The target is protein transport protein S31 from Mortierellaceae, possibly a single domain of it.

Target sequence: MGAVPSGMPQVLQQRPMTPAAPPTPPEPAKSRHPAGDRTHIPAAHKLIYTVLANELAIARQYAPPAAKRPLDDAEKKLNVLFDMLNNEEVSGPVVEQMLLLAQALQAKNYNTAYQIHLELHSTRTNEVSNWMTGVKRLIVDNAKIQQ

Starting binder sequence: LLEFLKRIKAAINRILFRLVAKQDDEEANGGDSEESKRNKRIIKILTRILIALFRIIRRLQKASQ

Structure prediction before any mutation:
């Protein structure tokens, strides 16, 4: 009777380490996630990312050849915002206004989106100047599609 | 007063955004004409007016609390 009594093979639950995995473990609180990572955007802020990424995709789909450089620049600016969202580096007041801007874009209310961006750019200049012109590009380009 | 200024703000924003979109189309199709340079200047002026109007409306809203 060679019945093995252990129905709890906890040693067999050891998973091998991921072979050849890149070094990705983030440090808590003080490490930045790598550029391009979008997996750490807080759920409450994801609407900003998903709406603007979709607006960029629409803008690229309808872009004439002359618009490609401005859209490449806009994408670089948006990636700054997305990296900041992914690292929780956007202030609460700016996040609140950007959620309203994203909702305006979803409703195709480009006049409201333009007004919100202008108010943010005039009141929070130092915080938003690195990326807001990318948002402005999408508002302007995609409003033309709806005309 | 406040509602009047809000109406003016909305009207200026609508005019400004229409001109911004028009100017952007003209730059894509033709580059830097004299009309394009004038439109950029008008856009800059309307933007400054709209920002000033936003600040005035915000002050009046706070004063009415």
């Amino acid at each position: 009777m060679g019945a093995v009594p252990s129905g709890m093979p906890q040693v067999l639950q050891q998973r091998p380490m991921t072979p050849a995995a890149p070094p990705t473990p983030p440090e808590p609180a003080k490490s930045r996630h790598p550029a391009g990572d979008r997996t750490h955007i807080p759920a409450a802020h994801k609407l900003i990312y998903t709406v603007l990424a979709n607006e960029l995709a629409i803008a690229r789909q309808y872009a004439p050849p002359a618009a490609k450089r401005p859209l490449d620049d806009a994408e670089k600016k948006l990636n700054v915002l997305f990296d900041m969202l992914n690292n929780e580096e956007v202030s609460g007041p700016v996040v609140e206004q950007m959620l309203l801007l994203a909702q305006a874009l979803q409703a195709k209310n480009y006049n409201t989106a333009y007004q919100i961006h202008l108010e943010l750019h005039s009141t929070r200049t130092n915080e938003v100047s690195n990326w807001m012109t990318g948002v402005k590009r999408l508002i302007v380009d995609n409003a033309k599609i709806q005309q | 007063l406040l509602e009047f200024l809000k109406r003016i703000k909305a009207a200026i924003n609508r005019i400004l955004f229409r001109l911004v979109a028009k100017q952007d189309d003209e730059e894509a199709n033709g580059g830097d004409s004299e009309e394009s340079k004038r439109n950029k200047r008008i856009i800059k002026i309307l933007t400054r007016i709209l920002i000033a109007l936003f600040r005035i409306i915000r002050r009046l809203q706070k004063a009415s609390q």

Every structure and effect described here was predicted by computation, and no binding was measured.

The first mutant combined N13H and D24E in the binder's first helix with I51L in its second. N13 had hydrogen-bonded to the backbone of target N111 and touched Q115, D24 had formed salt bridges with target R137 and K144, and I51 had rested on target S122. The starting design was predicted to remain by far the better binder. The mutant could not be placed reliably on the target, so no single replacement could be blamed.

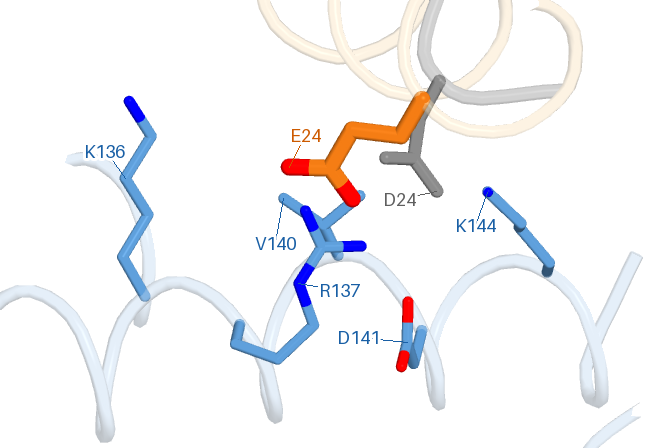
D24E, overlaid on the earlier pose near target R137, V140, D141 and K144, with the old side chain gray, the new one orange and target residues blue. Dashes in these pictures mark polar contacts in a single prediction; some don't hold up in repeat predictions, and the text doesn't count them.

A10D replaced a first-helix alanine that had no stable contact. As modeled, it appeared to enhance binding greatly, and it became the running best. D10 hydrogen-bonded to target Q115, and the binder's K9 gained a hydrogen bond to the same residue. A glutamine amide can both donate and accept, so the acid and the amine probably held it together.

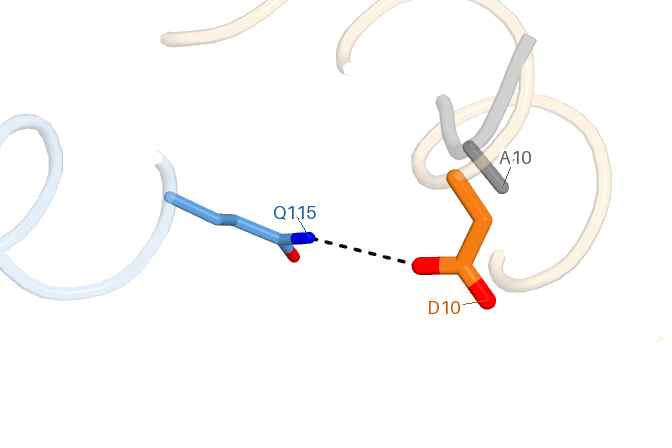
A10D beside target Q115.

K9R, D10N and L50E changed both partners of target Q115, along with a second-helix leucine that lay against target L118. The model estimated that they sharply diminished binding. No reliable pose emerged. Disturbing the Q115 pairing and putting a charge beside a leucine were both plausible causes.

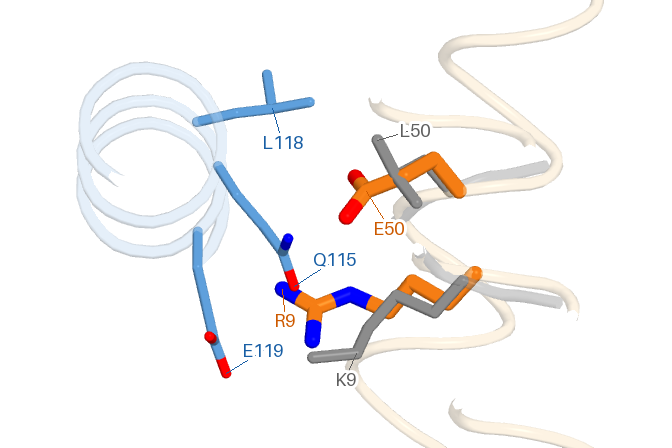
K9R and L50E, overlaid on the earlier pose near target Q115, L118 and E119.

D25W replaced a first-helix aspartate that lay against target K144 and formed a salt bridge with it. The mutant's predicted affinity was far below that of the running best. The tryptophan only grazed K144, suggesting that a large ring could not substitute for the charge pairing.

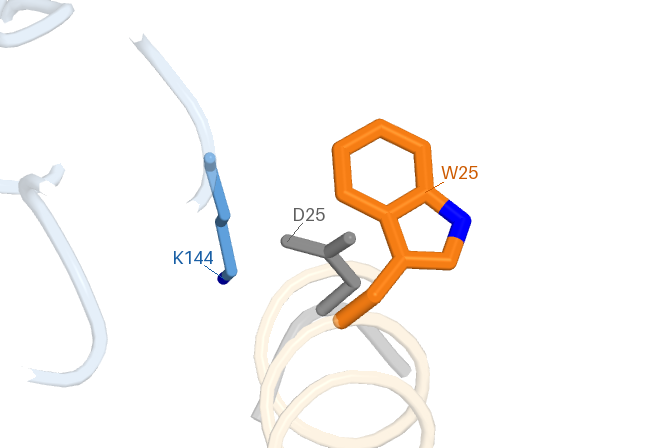
D25W beside target K144.

A11R altered a first-helix position with no lasting target contact. The predicted verdict was essentially no change, and the alanine stayed. The arginine found no partner either, so the position probably faced away from the interface.

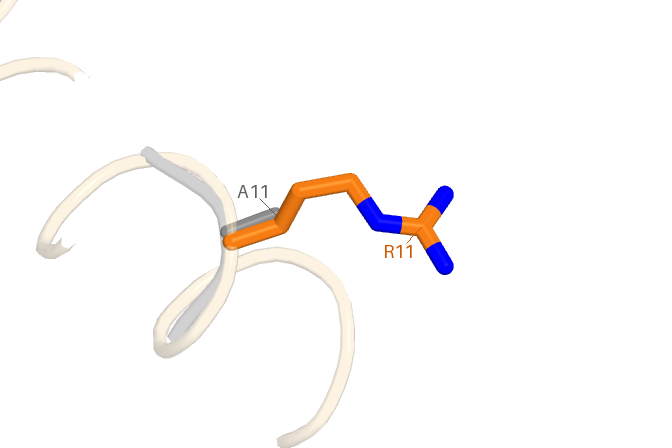
A11R, with no target residue close enough to draw.

I51N put an amide in place of the isoleucine resting on target S122. The running best was expected to remain the better binder. N51 did hydrogen-bond to S122, but that bond apparently did not repay the loss of nonpolar packing. Asparagine also tends to be a poorer helix former.

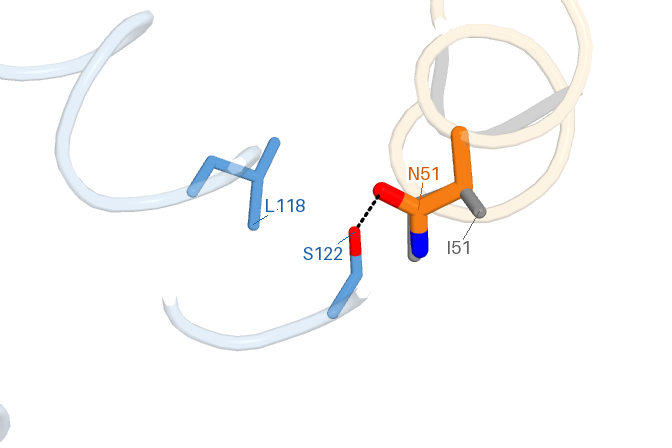
I51N near target L118 and S122.

R14K exchanged one positive side chain for another at a first-helix position that only brushed target N111. In the model it appeared to leave binding about the same, and it was not kept. The lysine brushed N111 just as lightly, consistent with a peripheral role.

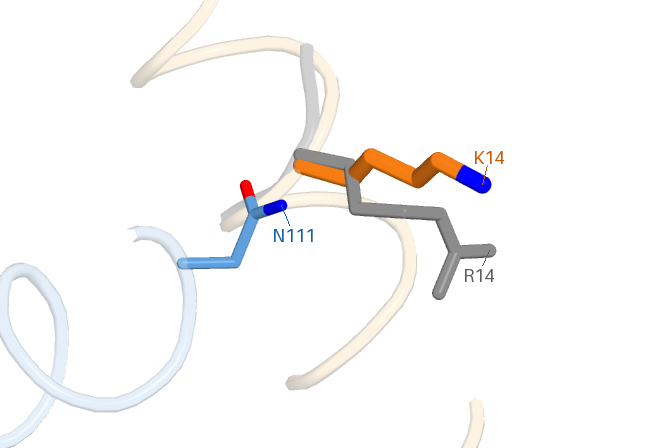
R14K beside target N111.

K9S shortened the lysine that both lay against target Q115 and hydrogen-bonded to it. The model estimated a large drop in binding. Serine still made a hydrogen bond to Q115, but the packing vanished, as did the bond from the binder's D10. The lysine's long chain may have helped position Q115 for both partners.

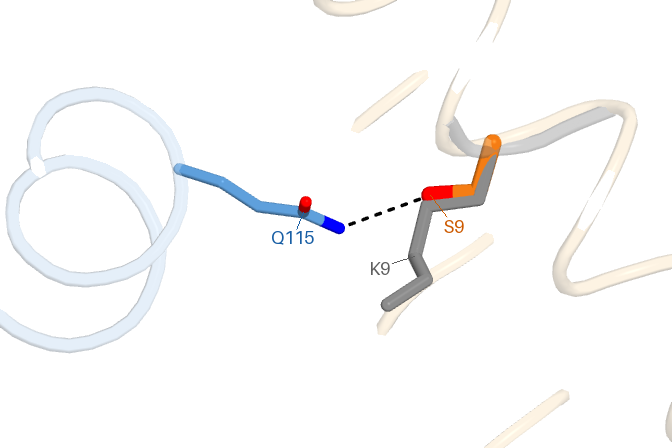
K9S beside target Q115.

A28L, I51L and F54L placed leucines at three positions. A28, in the first helix, had no regular contact, while in the second helix I51 touched target S122 and F54 covered target Q115, L118 and E119. Predicted affinity was higher, and this mutant became the running best, with D10 retained. L28 reached target A66, L51 spanned L118 and S122, and L54 kept Q115 and E119. The gain came despite the loss of D10's hydrogen bond, N13's packing against Q115 and L50's against L118. A better nonpolar fit was a likely reason, though no one leucine could be credited.

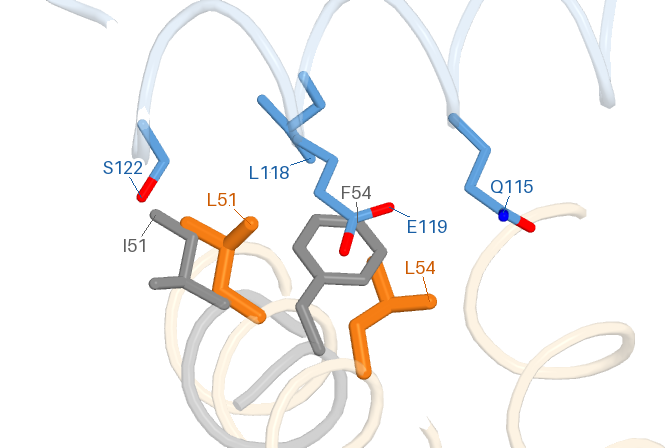
F54L and I51L near target Q115, L118, E119 and S122.

D25E, L28I and L54S changed the binder's salt bridge to target K144, its contact with A66 and its cover over Q115 and E119. The predicted verdict was severe impairment. E25 and I28 kept their predecessors' contacts, whereas S54 traded packing for a hydrogen bond to E119, and the binder's K9 lost its bond to Q115. That made the small serine the leading suspect, although it was not tested alone.

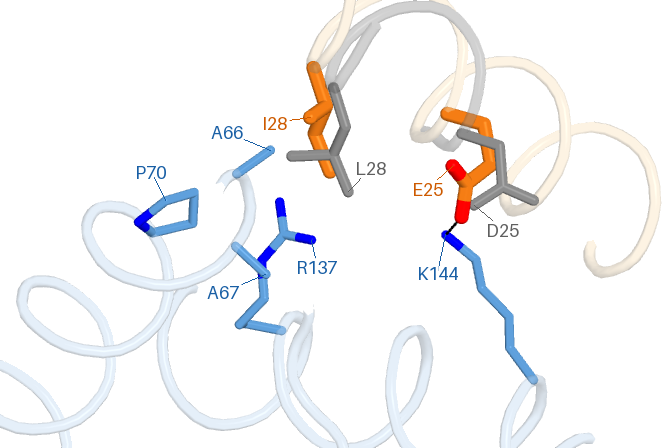
L28I and D25E near target A66, A67, P70, R137 and K144.

A11R was tried again on the leucine-bearing design, where A11 still had no stable contact. The mutant was predicted to roughly match the running best and was set aside. Once more, the arginine engaged nothing on the target.

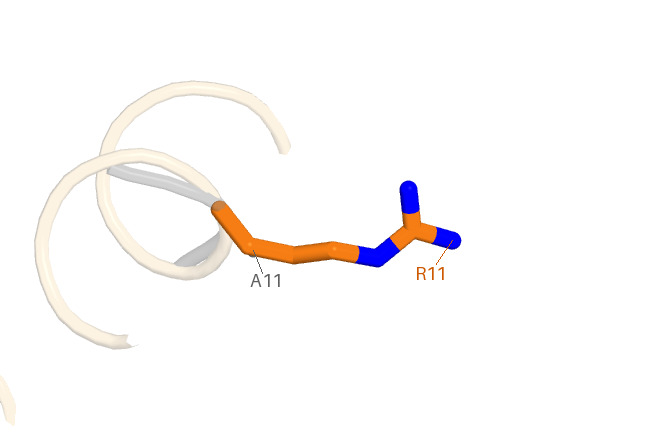
A11R, with no target residue within drawing range.

L16H, F17E and R58L came together. In the first helix, L16 had leaned on target Y114, and F17 had nestled among target Y110, N111, Y114, I139, V140 and A143. In the second, R58 had formed a salt bridge with target E119. As modeled, the combination appeared to impair binding severely, and no trustworthy pose was found. A charge in the largely nonpolar site of F17 was probably costly, but the other replacements may have contributed.

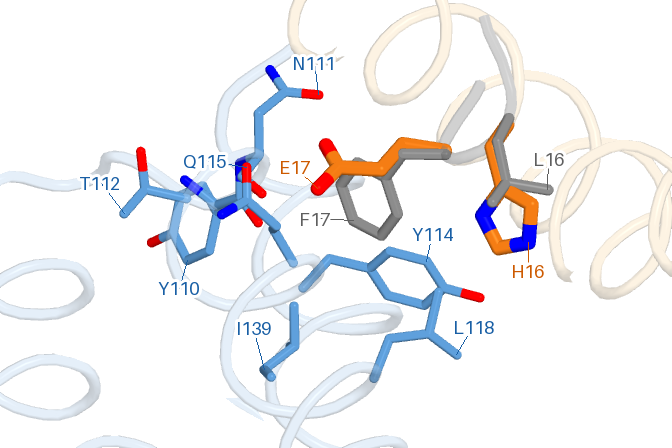
F17E and L16H, overlaid on the earlier pose near target Y110, N111, Y114, L118 and I139.

K9R alone changed the lysine that packed against and hydrogen-bonded to target Q115. The model estimated that it diminished binding. Arginine kept the packing but lost the hydrogen bond, and renewed contact between the binder's N13 and Q115 did not compensate. Together with K9S, this suggested that the position needed both length and a well-placed donor.

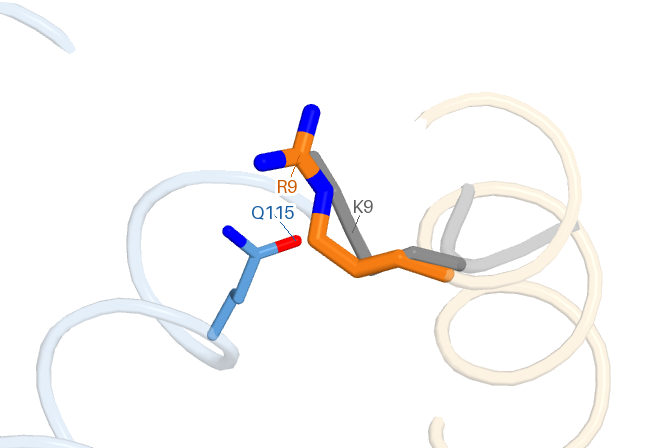
K9R beside target Q115.

V20I added one carbon to a first-helix valine resting on target Y114. Predicted affinity was far lower than that of the running best. I20 reached target V140 as well, and the binder's N13 and A21 gained contacts with N111 and K144, respectively. However, F17 lost V140 and A143, and K9 lost its bond to Q115. The extra bulk probably shifted the helix and partly unseated F17.

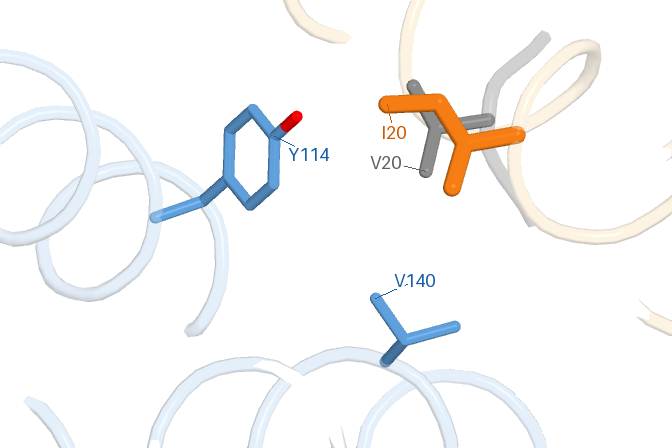
V20I near target Y114 and V140.

N13L, F17Y and L54Q altered the binder's hydrogen bond to the backbone of target N111, its ring in the site around Y114, and its leucine over Q115 and E119. The predicted verdict was a large impairment. L13 packed against N111 and Y114, and Y17 hydrogen-bonded to the backbone of Y110 and N111 but lost V140 and A143. Q54 kept only Q115. Farther along the binder, V20 moved from Y114 to V140 and D24 lost its salt bridge to K144, suggesting that the new bonds came with a displaced helix.

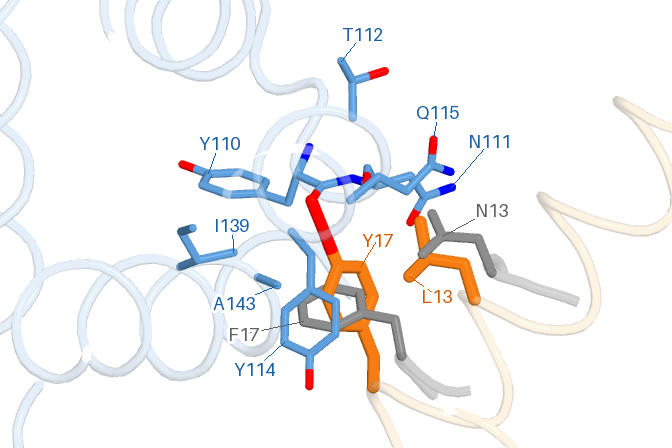
F17Y and N13L near target Y110, N111, Y114, I139 and A143.

K9R, R14Q and A21I changed the lysine bonded to target Q115 and two marginal first-helix residues, R14 near target N111 and A21 near V140 and K144. The mutant was expected to be about level with the running best and was not adopted. R9 again lacked the hydrogen bond and Q14 remained marginal, while I21 and the binder's D24 both packed against K144. Since K9R alone had been unfavorable, this added packing may have offset it.

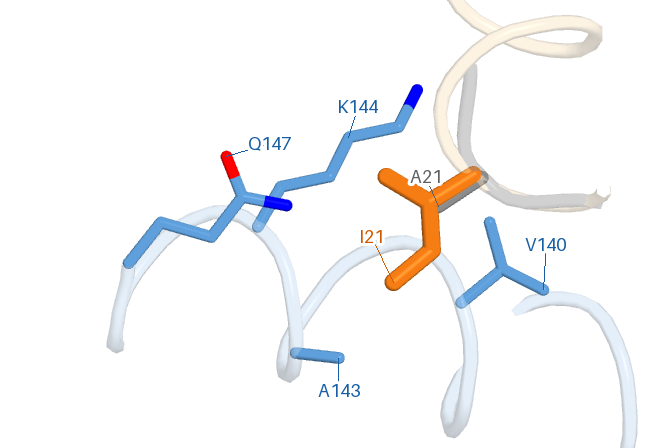
A21I near target V140, A143, K144 and Q147.

N13V, F17L and R58F replaced the binder's link to the backbone of target N111, its ring beside Y114 and its salt bridge to E119. In the model they appeared to weaken binding greatly. No dependable pose was obtained, so contacts offered no explanation, although valine and phenylalanine could not have supplied the side-chain polar interactions they replaced.

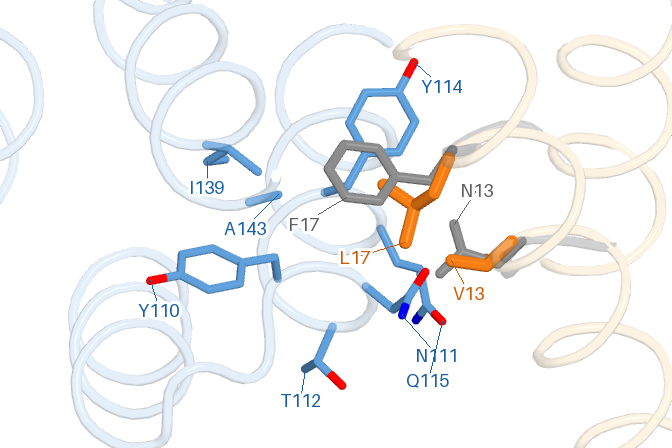
F17L and N13V, overlaid on the earlier pose near target Y110, N111, Y114, I139 and A143.

K9R, L28Q and T47E changed the binder residues touching target Q115, A66 and, from the second helix, L118. The model estimated that binding fell steeply. R9 barely reached Q115, and Q28 left A66 for glancing contacts with A67, R137 and D141. E47 stayed on L118 and added a hydrogen bond to Y114, which seemingly could not make up for the losses elsewhere.

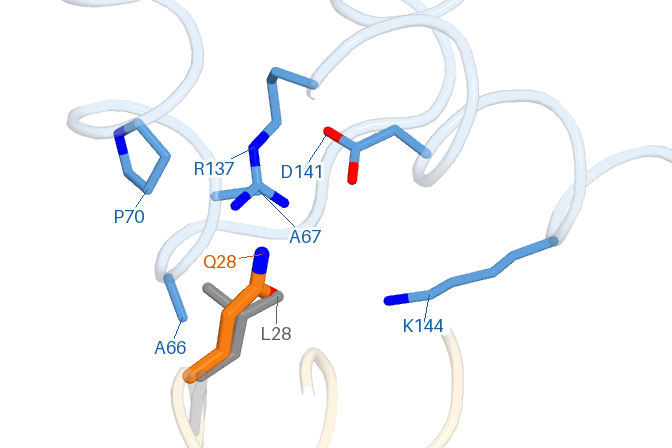
L28Q near target A66, A67, R137 and D141.

The best design overall carried A10D, A28L, I51L and F54L. It had a confidently modeled interface and was predicted to bind far better than the starting design.

Final binder sequence: LLEFLKRIKDAINRILFRLVAKQDDEELNGGDSEESKRNKRIIKILTRILLALLRIIRRLQKASQ

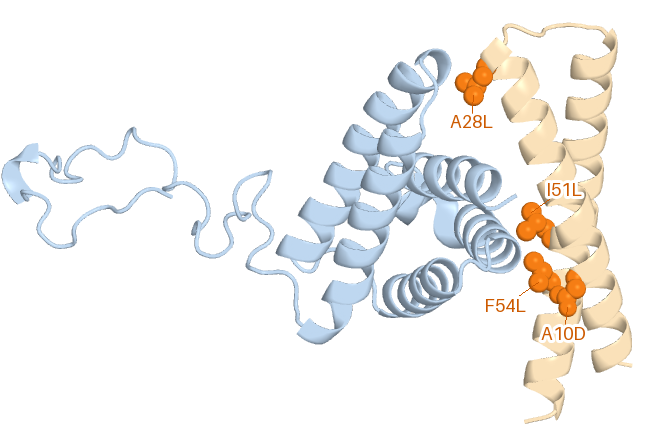
The final complex, with the target pale blue, the binder pale orange and side chains that differ from the start shown as orange spheres.

The predictions favored a first helix with F17 seated among target Y110, Y114, I139, V140 and A143, flanked by L16 and a compact V20 on Y114. Around that core, they favored lysine at binder position 9 for target Q115, asparagine at 13 for the N111 backbone, and acids at 24 and 25 for R137 and K144. Aspartate at 10 brought a large predicted gain, although its own hydrogen bond did not persist. Leucines at 28, 51 and 54 were favored as a set, covering target A66, L118, S122, Q115 and E119, alongside T47 on L118 and R58 paired with E119. Binder positions 11 and 14 tolerated the replacements tried.

The predictions argued against extra bulk at binder position 20, tryptophan at 25, serine or arginine at 9, and asparagine at 51. Every mutant that changed N13 or F17, or made position 54 polar, also fared badly, though always alongside other replacements. Across these models, a new hydrogen bond tended not to pay when it came at the expense of existing packing.